# Nanobody substitutions against an ArsR family regulator

The target is an ArsR family transcriptional regulator from Chloroflexota, possibly a single domain.

Target sequence: METKPLEIEIGLLHERICSALGDPTRILILYMLSEKGMFVNELSEALNIPQSSVSRHLRILRERNLVATERQGTAVLYTLPDKRIIVALDLMREILSSQLRQEAKITSAIHNQNSSEKKE

Starting nanobody, numbered sequentially: EVQLVESGGGLVQAGESLRLSCAASGSTRVLYRMGWYRQPPGKQREGVAAIYLGIVITYAESVKGRFAISKANAKNTVYLQMNSLRPEDTAVYYCKVLKGLDEYWGQGTQVTVSS

This is the structural model for those sequences.
């Protein structure tokens, strides 16, 4: 059969967006760029990692169109062209928060049962 | 909806210190940026300091080494310790937080540094 456009789309989603988000530093960079554009040296200072490492992460993000560049003389300003990535990340964080709350409720229920001084 | 309560402003002499606080309440679970802006008399509002995701801190060049931002995780409260204050630090200081595409601002607190 038959073209499988959804399989192609899911593959592109994984390759371009999901794989880029599989690194904590790249997630932090995206959040930092959400308010204003930044230069490599500013990101390096704020993240306390070498400029070469920041540049590598930015290249990965740019190749996937998750960040954009603007010429500023000899320097390059990195910007967030589509802020919907922040909304998506926030939704994922809310999912995690809900899971942690549910785990805390289960842990508390077990603790209350164990500390209700059950005697045989 | 996020609500912000600022405190700690006042009148001080040059060289003295102040500590500002900003408590966030409401739907605060996924706030990703909390920070401070200031508006000097007759000038545009400018950024002072911010914390992203409770981890990454940025400062304006004019306050580096003198101001320190910190966050009390349990209270969703951010602090700005302002040391070695100068008359040019005189401004209304505003707390700002970011959630998704939304931004929320406090009412502002006046800081006046006399020479």
């Amino acid at each position: 059969m038959e073209t499988k456009p959804l399989e192609i789309e899911i593959g592109l989603l994984h390759e371009r967006i999901c794989s880029a988000l599989g690194d904590p530093t790249r997630i932090l960079i995206l959040y930092m760029l959400s308010e204003k554009g930044m230069f490599v040296n500013e990101l390096s200072e704020a993240l306390n990692i070498p400029q070469s490492s920041v540049s590598r992460h930015l290249r990965i993000l740019r190749e996937r169109n998750l960040v954009a560049t603007e010429r500023q003389g000899t320097a390059v300003l990195y910007t967030l062209p589509d802020k919907r990535i922040i909304v998506a990340l926030d939704l994922m964080r809310e999912i995690l928060s809900s899971q942690l709350r549910q785990e805390a409720k289960i842990t508390s229920a077990i603790h209350n049962q164990n500390s209700s001084e059950k005697k045989e | 909806e996020v609500q912000l309560v600022e405190s700690g402003g006042g009148l001080v002499q040059a060289g003295e210190s102040l500590r500002l606080s900003c408590a966030a309440s409401g739907s605060t679970r996924v706030l990703y940026r909390m920070g401070w802006y200031r508006q000097p008399p007759g000038k545009q509002r400018e950024g002072v300091a911010a914390i992203y995701l409770g981890i990454v801190i940025t400062y304006a060049e004019s306050v580096k080494g003198r101001f320190a931002i910190s966050k009390a995780n349990a209270k969703n409260t951010v602090y700005l310790q302002m040391n070695s204050l100068r008359p040019e630090d005189t401004a209304v200081y505003y707390c700002k937080v970011l959630k998704g595409l939304d931004e929320y601002w406090g009412q502002g607190t006046q800081v006046t540094v006399s020479s």

All structures and binding outcomes here are computed, and none has been tested experimentally.

## Y to F at position 32, T to S at position 58

How does the starting design, the first template, respond to trimming CDR1 and CDR2? Binding is predicted to weaken sharply. Binder Y32 packs against target Y31, S34 and I86 and hydrogen-bonds to S34, while T58 only grazes target M32 and A46. The variant has no reliable docked structure, and neither substitution can be singled out.

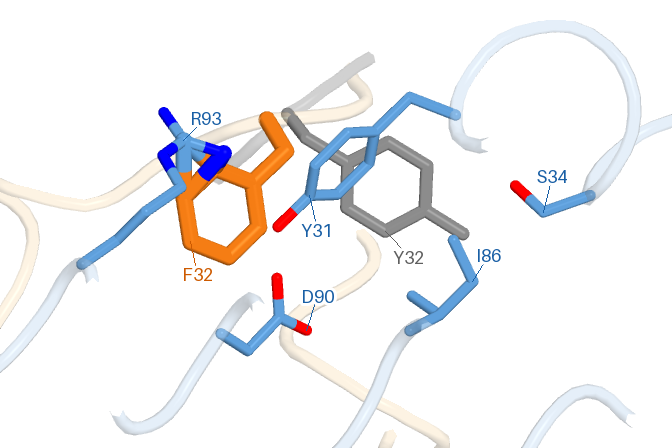
Y to F at position 32 near target Y31, S34 and I86, with the old side chain gray, the new orange and target residues blue. These views use one predicted model apiece and draw its polar contacts as dashes; the description keeps to bonds found in a majority of the models.

## V to T at position 30, L to N at position 98

What comes of adding polarity to CDR1 and CDR3? The pair is predicted to strengthen binding and becomes the template. T30 keeps valine's backbone hydrogen bond to target R93 and its packing on R93 and E94. N98 hydrogen-bonds to target E35, where leucine only packed, although binder R33 loses its salt bridge there. Polar groups plausibly suit these charged surroundings.

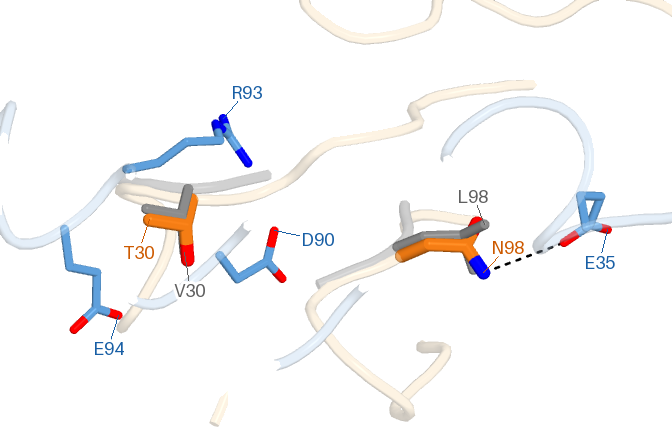
V to T at position 30 and L to N at position 98, with target E35, R93 and E94.

## R to S at position 29, K to R at position 99

Does altering these basic residues in CDR1 and CDR3 matter? Predicted binding is essentially unchanged, so the template stays. R29 packs against target R101 despite their like charges, whereas serine hydrogen-bonds to target E94. Either residue at 99 merely brushes target D90.

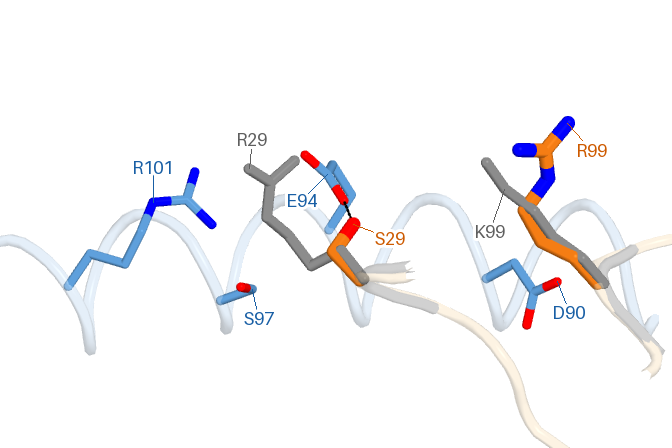
R to S at position 29 and K to R at position 99, with target D90, E94 and R101.

## N to G at position 98

What happens without this CDR3 side chain? The calculation disfavors the substitution. The hydrogen bond to target E35 disappears, and glycine makes no lasting contact. Binder R33 regains its salt bridge to E35, apparently without making up the loss.

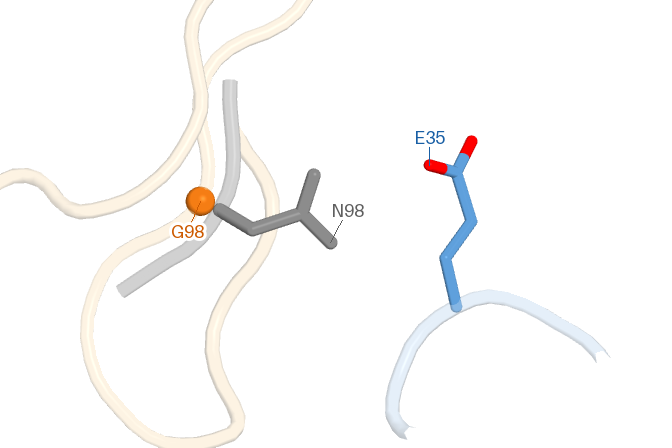
N to G at position 98, with target E35.

## T to R at position 30, Y to S at position 52

How does a larger CDR1 residue fare alongside a smaller one in CDR2? The combination is computed to be highly unfavorable, with no dependable binding mode. Arginine may be repelled by target R93, and serine lacks the ring that packs on target Y31 and M32. Either could be responsible.

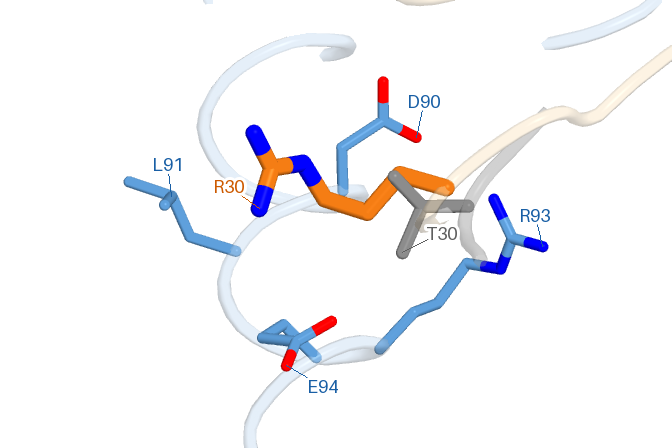
T to R at position 30, with target D90, R93 and E94.

## Y to I at position 52, V to S at position 56

What follows from shrinking these CDR2 residues? Together they are predicted to impair binding. I52 still packs on target Y31 and M32, but S56 touches only M32, where valine also reached L28, A46 and L47. Hydrogen bonds from binder Y32 to target S34 and binder N98 to target E35 also vanish, so the cost may be spread out.

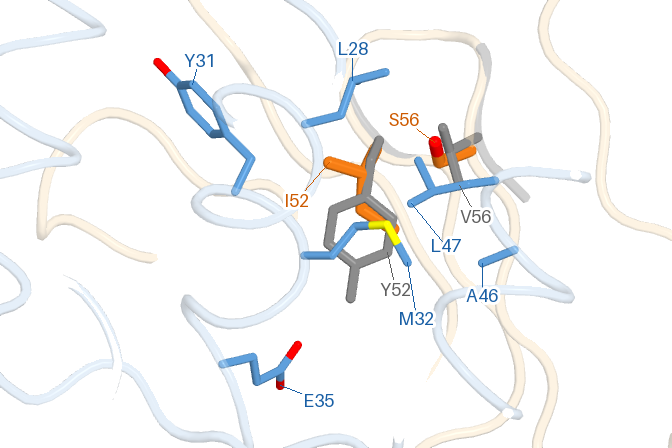
Y to I at position 52 and V to S at position 56, with target L28, Y31, M32 and A46.

## T to V at position 30, Y to F at position 52

Do these CDR1 and CDR2 hydroxyls matter? Removing both is predicted to weaken binding. V30 retains the contacts with target R93 and E94, and F52 those with target Y31 and M32. Binder N98 loses its hydrogen bond to target E35, but the local contacts offer no explanation.

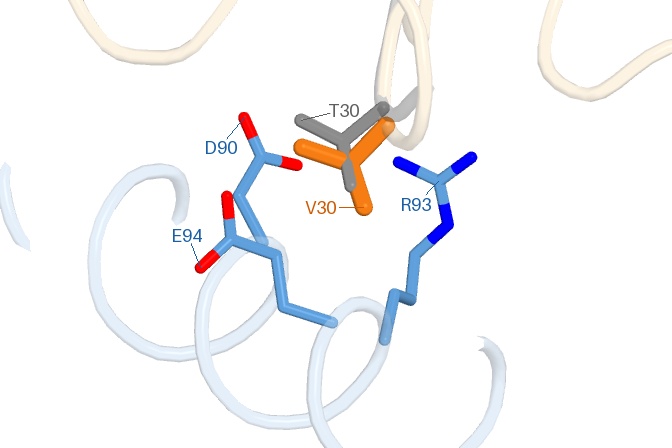
T to V at position 30, with target D90, R93 and E94.

## V to P at position 56, G to L at position 100

What does the calculation make of proline in CDR2 with leucine in CDR3? It strongly disfavors them and finds no convincing complex. V56 packs into the target patch around M32, and the G100 backbone hydrogen-bonds to target D90. Proline could distort its loop, but its effect cannot be separated from leucine's.

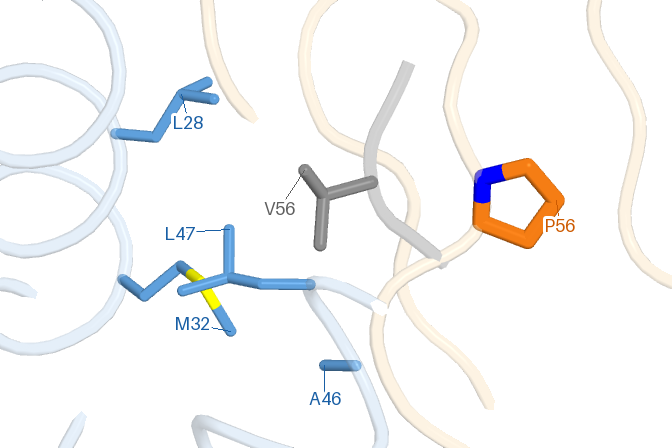
V to P at position 56, with the variant overlaid on the earlier pose near target L28, M32, A46 and L47.

## Y to K at position 52

Can lysine stand in for this CDR2 ring? Predicted binding weakens drastically, and the variant cannot be docked with confidence. A flexible, charged side chain is probably a poor partner for target Y31 and M32, even with acidic E35 nearby.

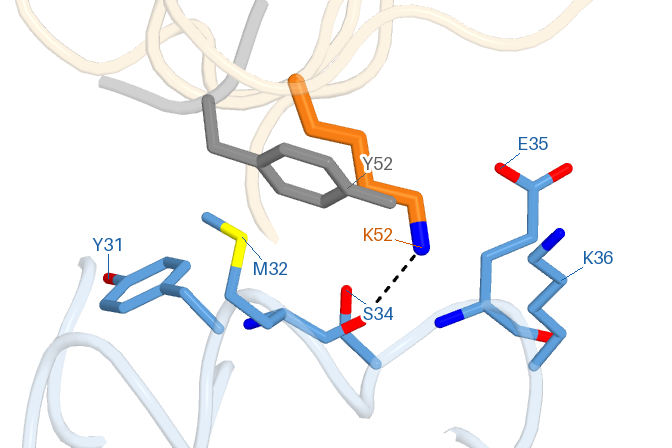
Y to K at position 52, with target Y31, M32 and E35.

## R to I at position 33

How does a hydrophobic replacement in CDR1 perform? It is computed to be unfavorable. Isoleucine still packs on target E35 but cannot complement its charge. Binder Y52 gains a hydrogen bond to E35 while leaving target Y31, and binder Y32 loses its bond to target S34, suggesting that arginine helps position its neighbors.

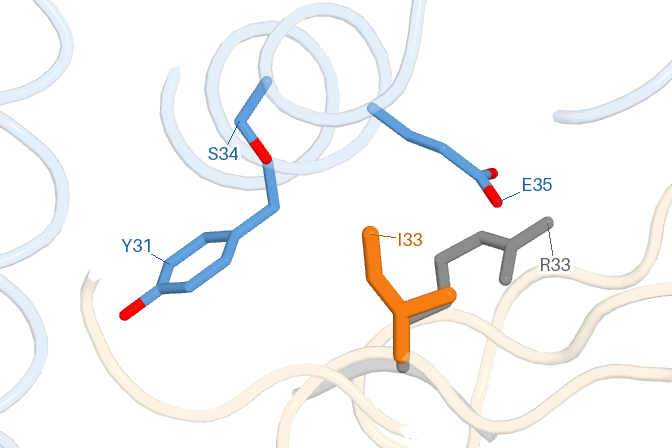
R to I at position 33, with target Y31, S34 and E35.

## R to S at position 29, Y to F at position 52

What results from pairing serine in CDR1 with phenylalanine in CDR2? The pair is predicted to impair binding. S29 loses the packing on target R101, while F52 packs on target Y31, M32 and now E35. Since S29 was tolerated earlier, suspicion falls on F52, though its contacts do not show why.

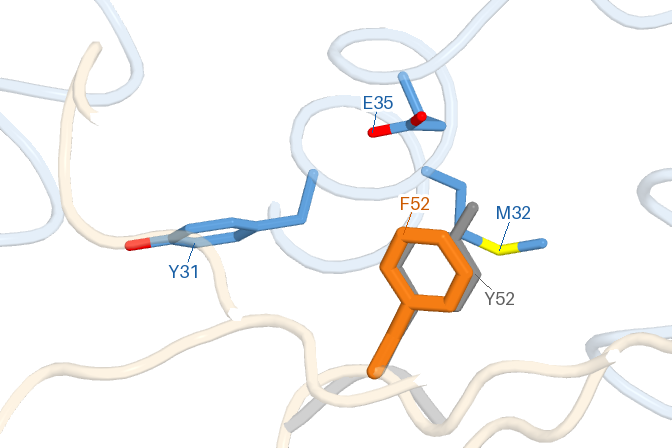
Y to F at position 52, with target Y31, M32 and E35.

## Y to L at position 52, G to A at position 100

How do aliphatic residues fare at these CDR2 and CDR3 sites? The calculation disfavors them. L52 keeps packing on target Y31 and M32, and A100 keeps the backbone bond to target D90. However, binder Y32 and N98 lose their hydrogen bonds, as they did with I52, hinting that tyrosine supports the surrounding interface.

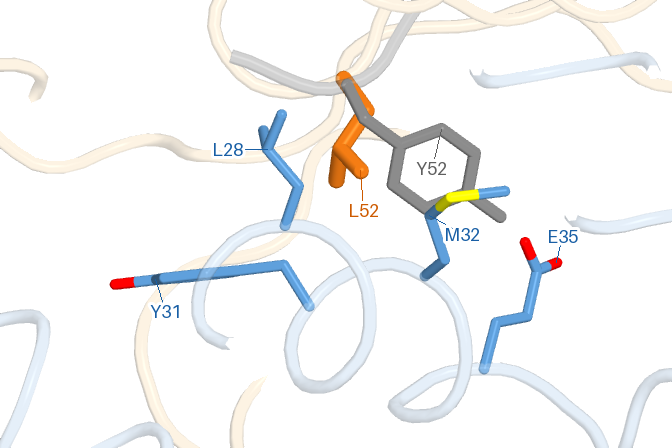
Y to L at position 52, with target Y31, M32 and E35.

## Y to W at position 32

What does a larger CDR1 ring do? It is predicted to improve binding, and this variant becomes the template. Tryptophan packs on target Y31, S34 and I86 without tyrosine's hydrogen bond, so its broader surface seems to matter more. Binder R33 also regains its salt bridge to target E35, and binder Y52 now packs on E35.

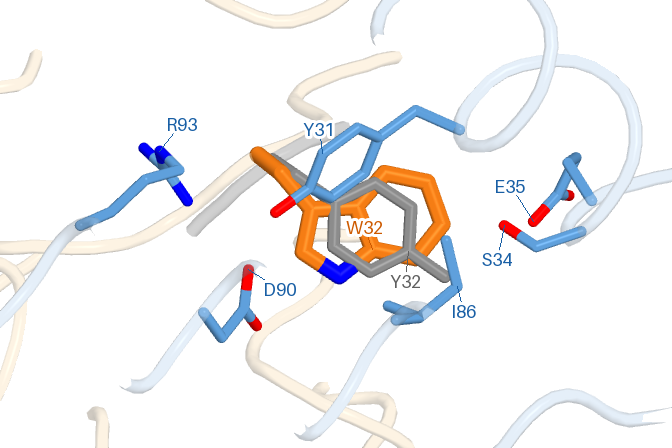
Y to W at position 32, with target Y31, S34 and I86.

## L to Q at position 53

How is an amide received here in CDR2? It is predicted to weaken binding severely. Leucine packs on target L28, Y31 and R93, while glutamine retains only L28. Binder L31 also loses its backbone hydrogen bond to R93. This site appears to need a nonpolar side chain.

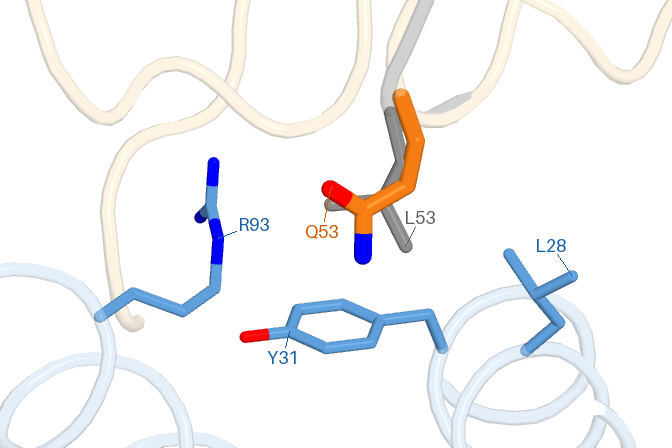
L to Q at position 53, with target L28, Y31 and R93.

## R to S at position 29

What does this CDR1 substitution do alone? The calculation is indifferent, and the template stands. Serine barely reaches target S97 and R101. Lost packing on R101 may be offset by relief from charge repulsion.

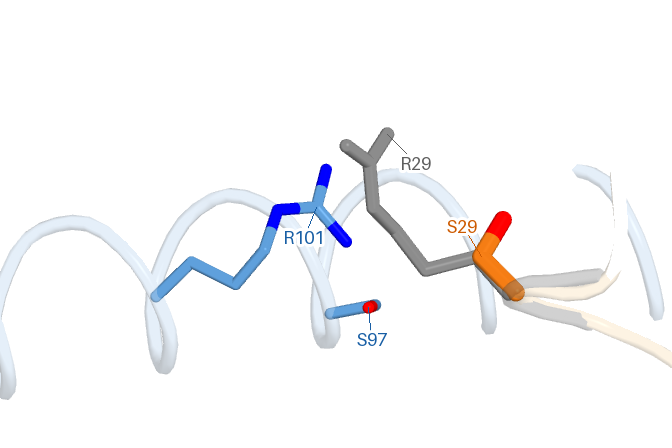
R to S at position 29, with target S97 and R101.

## R to E at position 29

Does reversing the charge make a difference? Predicted binding stays about level, and arginine is kept. Glutamate could in principle pair with target R101, but it forms no salt bridge and only skims target R93.

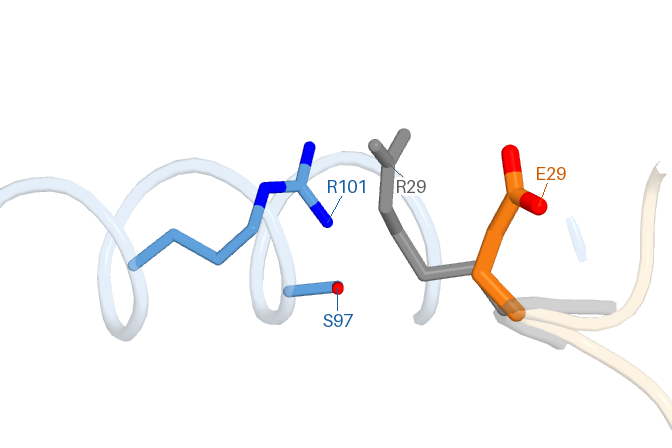
R to E at position 29, with target S97 and R101.

## R to S at position 29, W to Y at position 32

How does CDR1 fare with both residues smaller? The pair is computed to be unfavorable. Y32 restores the hydrogen bond to target S34, but binder R33 and Y52 lose their salt bridge and packing, respectively, with target E35. S29 hardly touches the target and is neutral alone, which points to the loss of tryptophan.

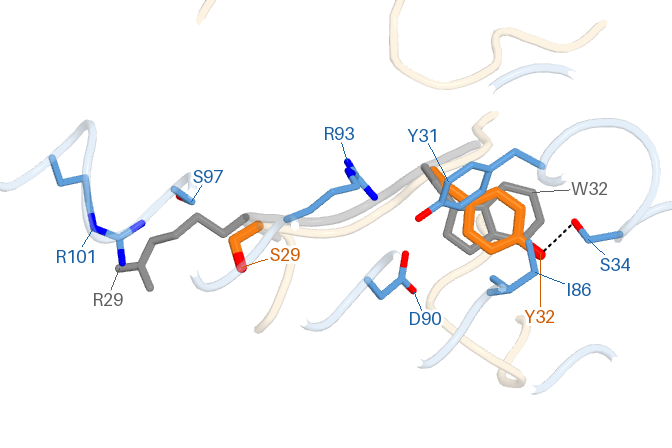
R to S at position 29 and W to Y at position 32, with target Y31, S34, I86 and R101.

## R to L at position 29

What about a hydrophobic residue at this CDR1 site? Leucine is predicted to impair binding. It packs on target E94 and S97 instead of R101, and binder Y52 loses its packing on target E35. These polar surroundings may better suit arginine, serine or glutamate.

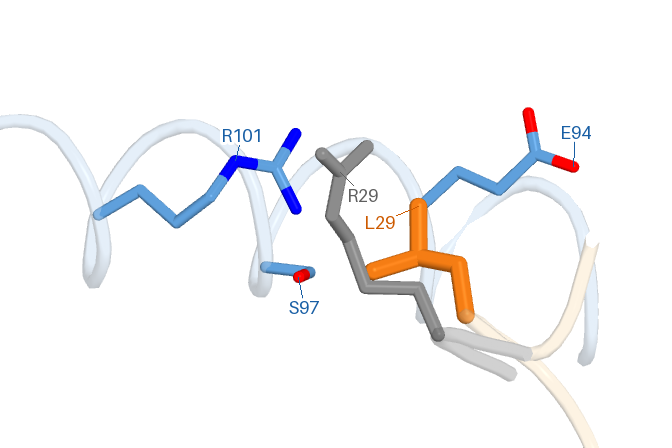
R to L at position 29, with target E94, S97 and R101.

## V to A at position 56, G to Y at position 100

What happens when CDR2 loses bulk and CDR3 gains it? The calculation favors the pair, which becomes the template. Y100 keeps the backbone bond to target D90, packs on V87, D90, L91 and E94, and hydrogen-bonds to E94. A56 packs only on target M32, but its smaller size may allow the new backbone hydrogen bond between binder I57 and target A46. Neither substitution is tested alone.

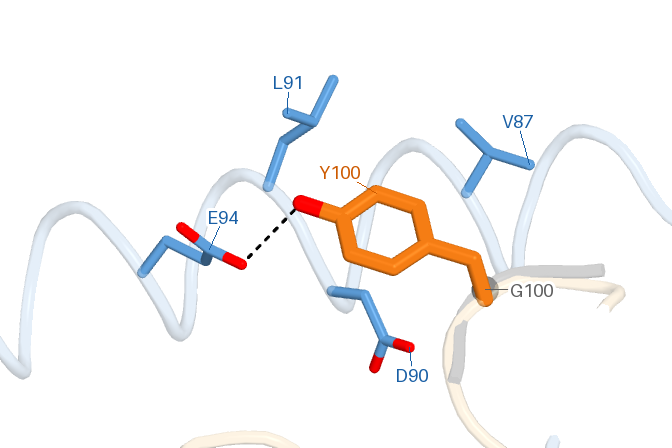
G to Y at position 100, with target V87, D90, L91 and E94.

## The resulting design

The best design carries T30, W32, A56, N98 and Y100, and is predicted to bind far better than the start, with a confidently modelled interface.

Final sequence: EVQLVESGGGLVQAGESLRLSCAASGSTRTLWRMGWYRQPPGKQREGVAAIYLGIAITYAESVKGRFAISKANAKNTVYLQMNSLRPEDTAVYYCKVNKYLDEYWGQGTQVTVSS

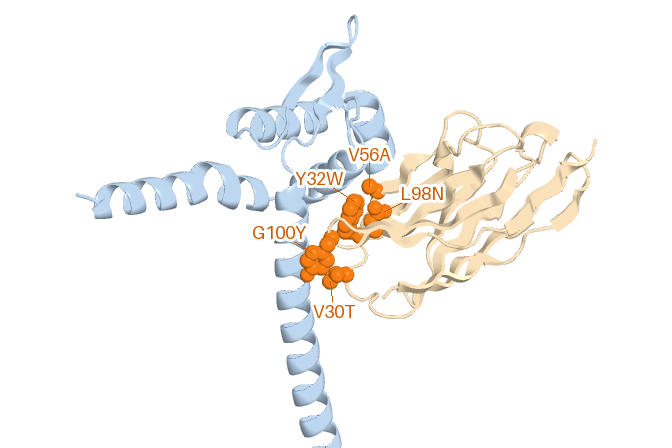
The final complex, with the target pale blue, the binder pale orange and side chains that differ from the start as orange spheres.

## What this target wants

The predictions favor aromatic and nonpolar side chains over target L28, Y31, M32 and I86: binder W32, Y52 and L53. Target E35 suits polar and basic partners, with binder R33 and K96 forming salt bridges and framework Y37 a hydrogen bond. N98 is preferred to glycine, although its bond to E35 is absent from the final model.

The backbone of binder T30 and L31 holds target R93. Y100, covering the target helix from V87 to E94, is favored together with a small A56.

The predictions argue against lysine at 52, glutamine at 53, isoleucine at 33 and leucine at 29, which otherwise tolerates either charge. Every variant replacing Y52 is disfavored, though most carry another substitution. Proline at 56 with leucine at 100, and F32 with S58, are also pairings to avoid.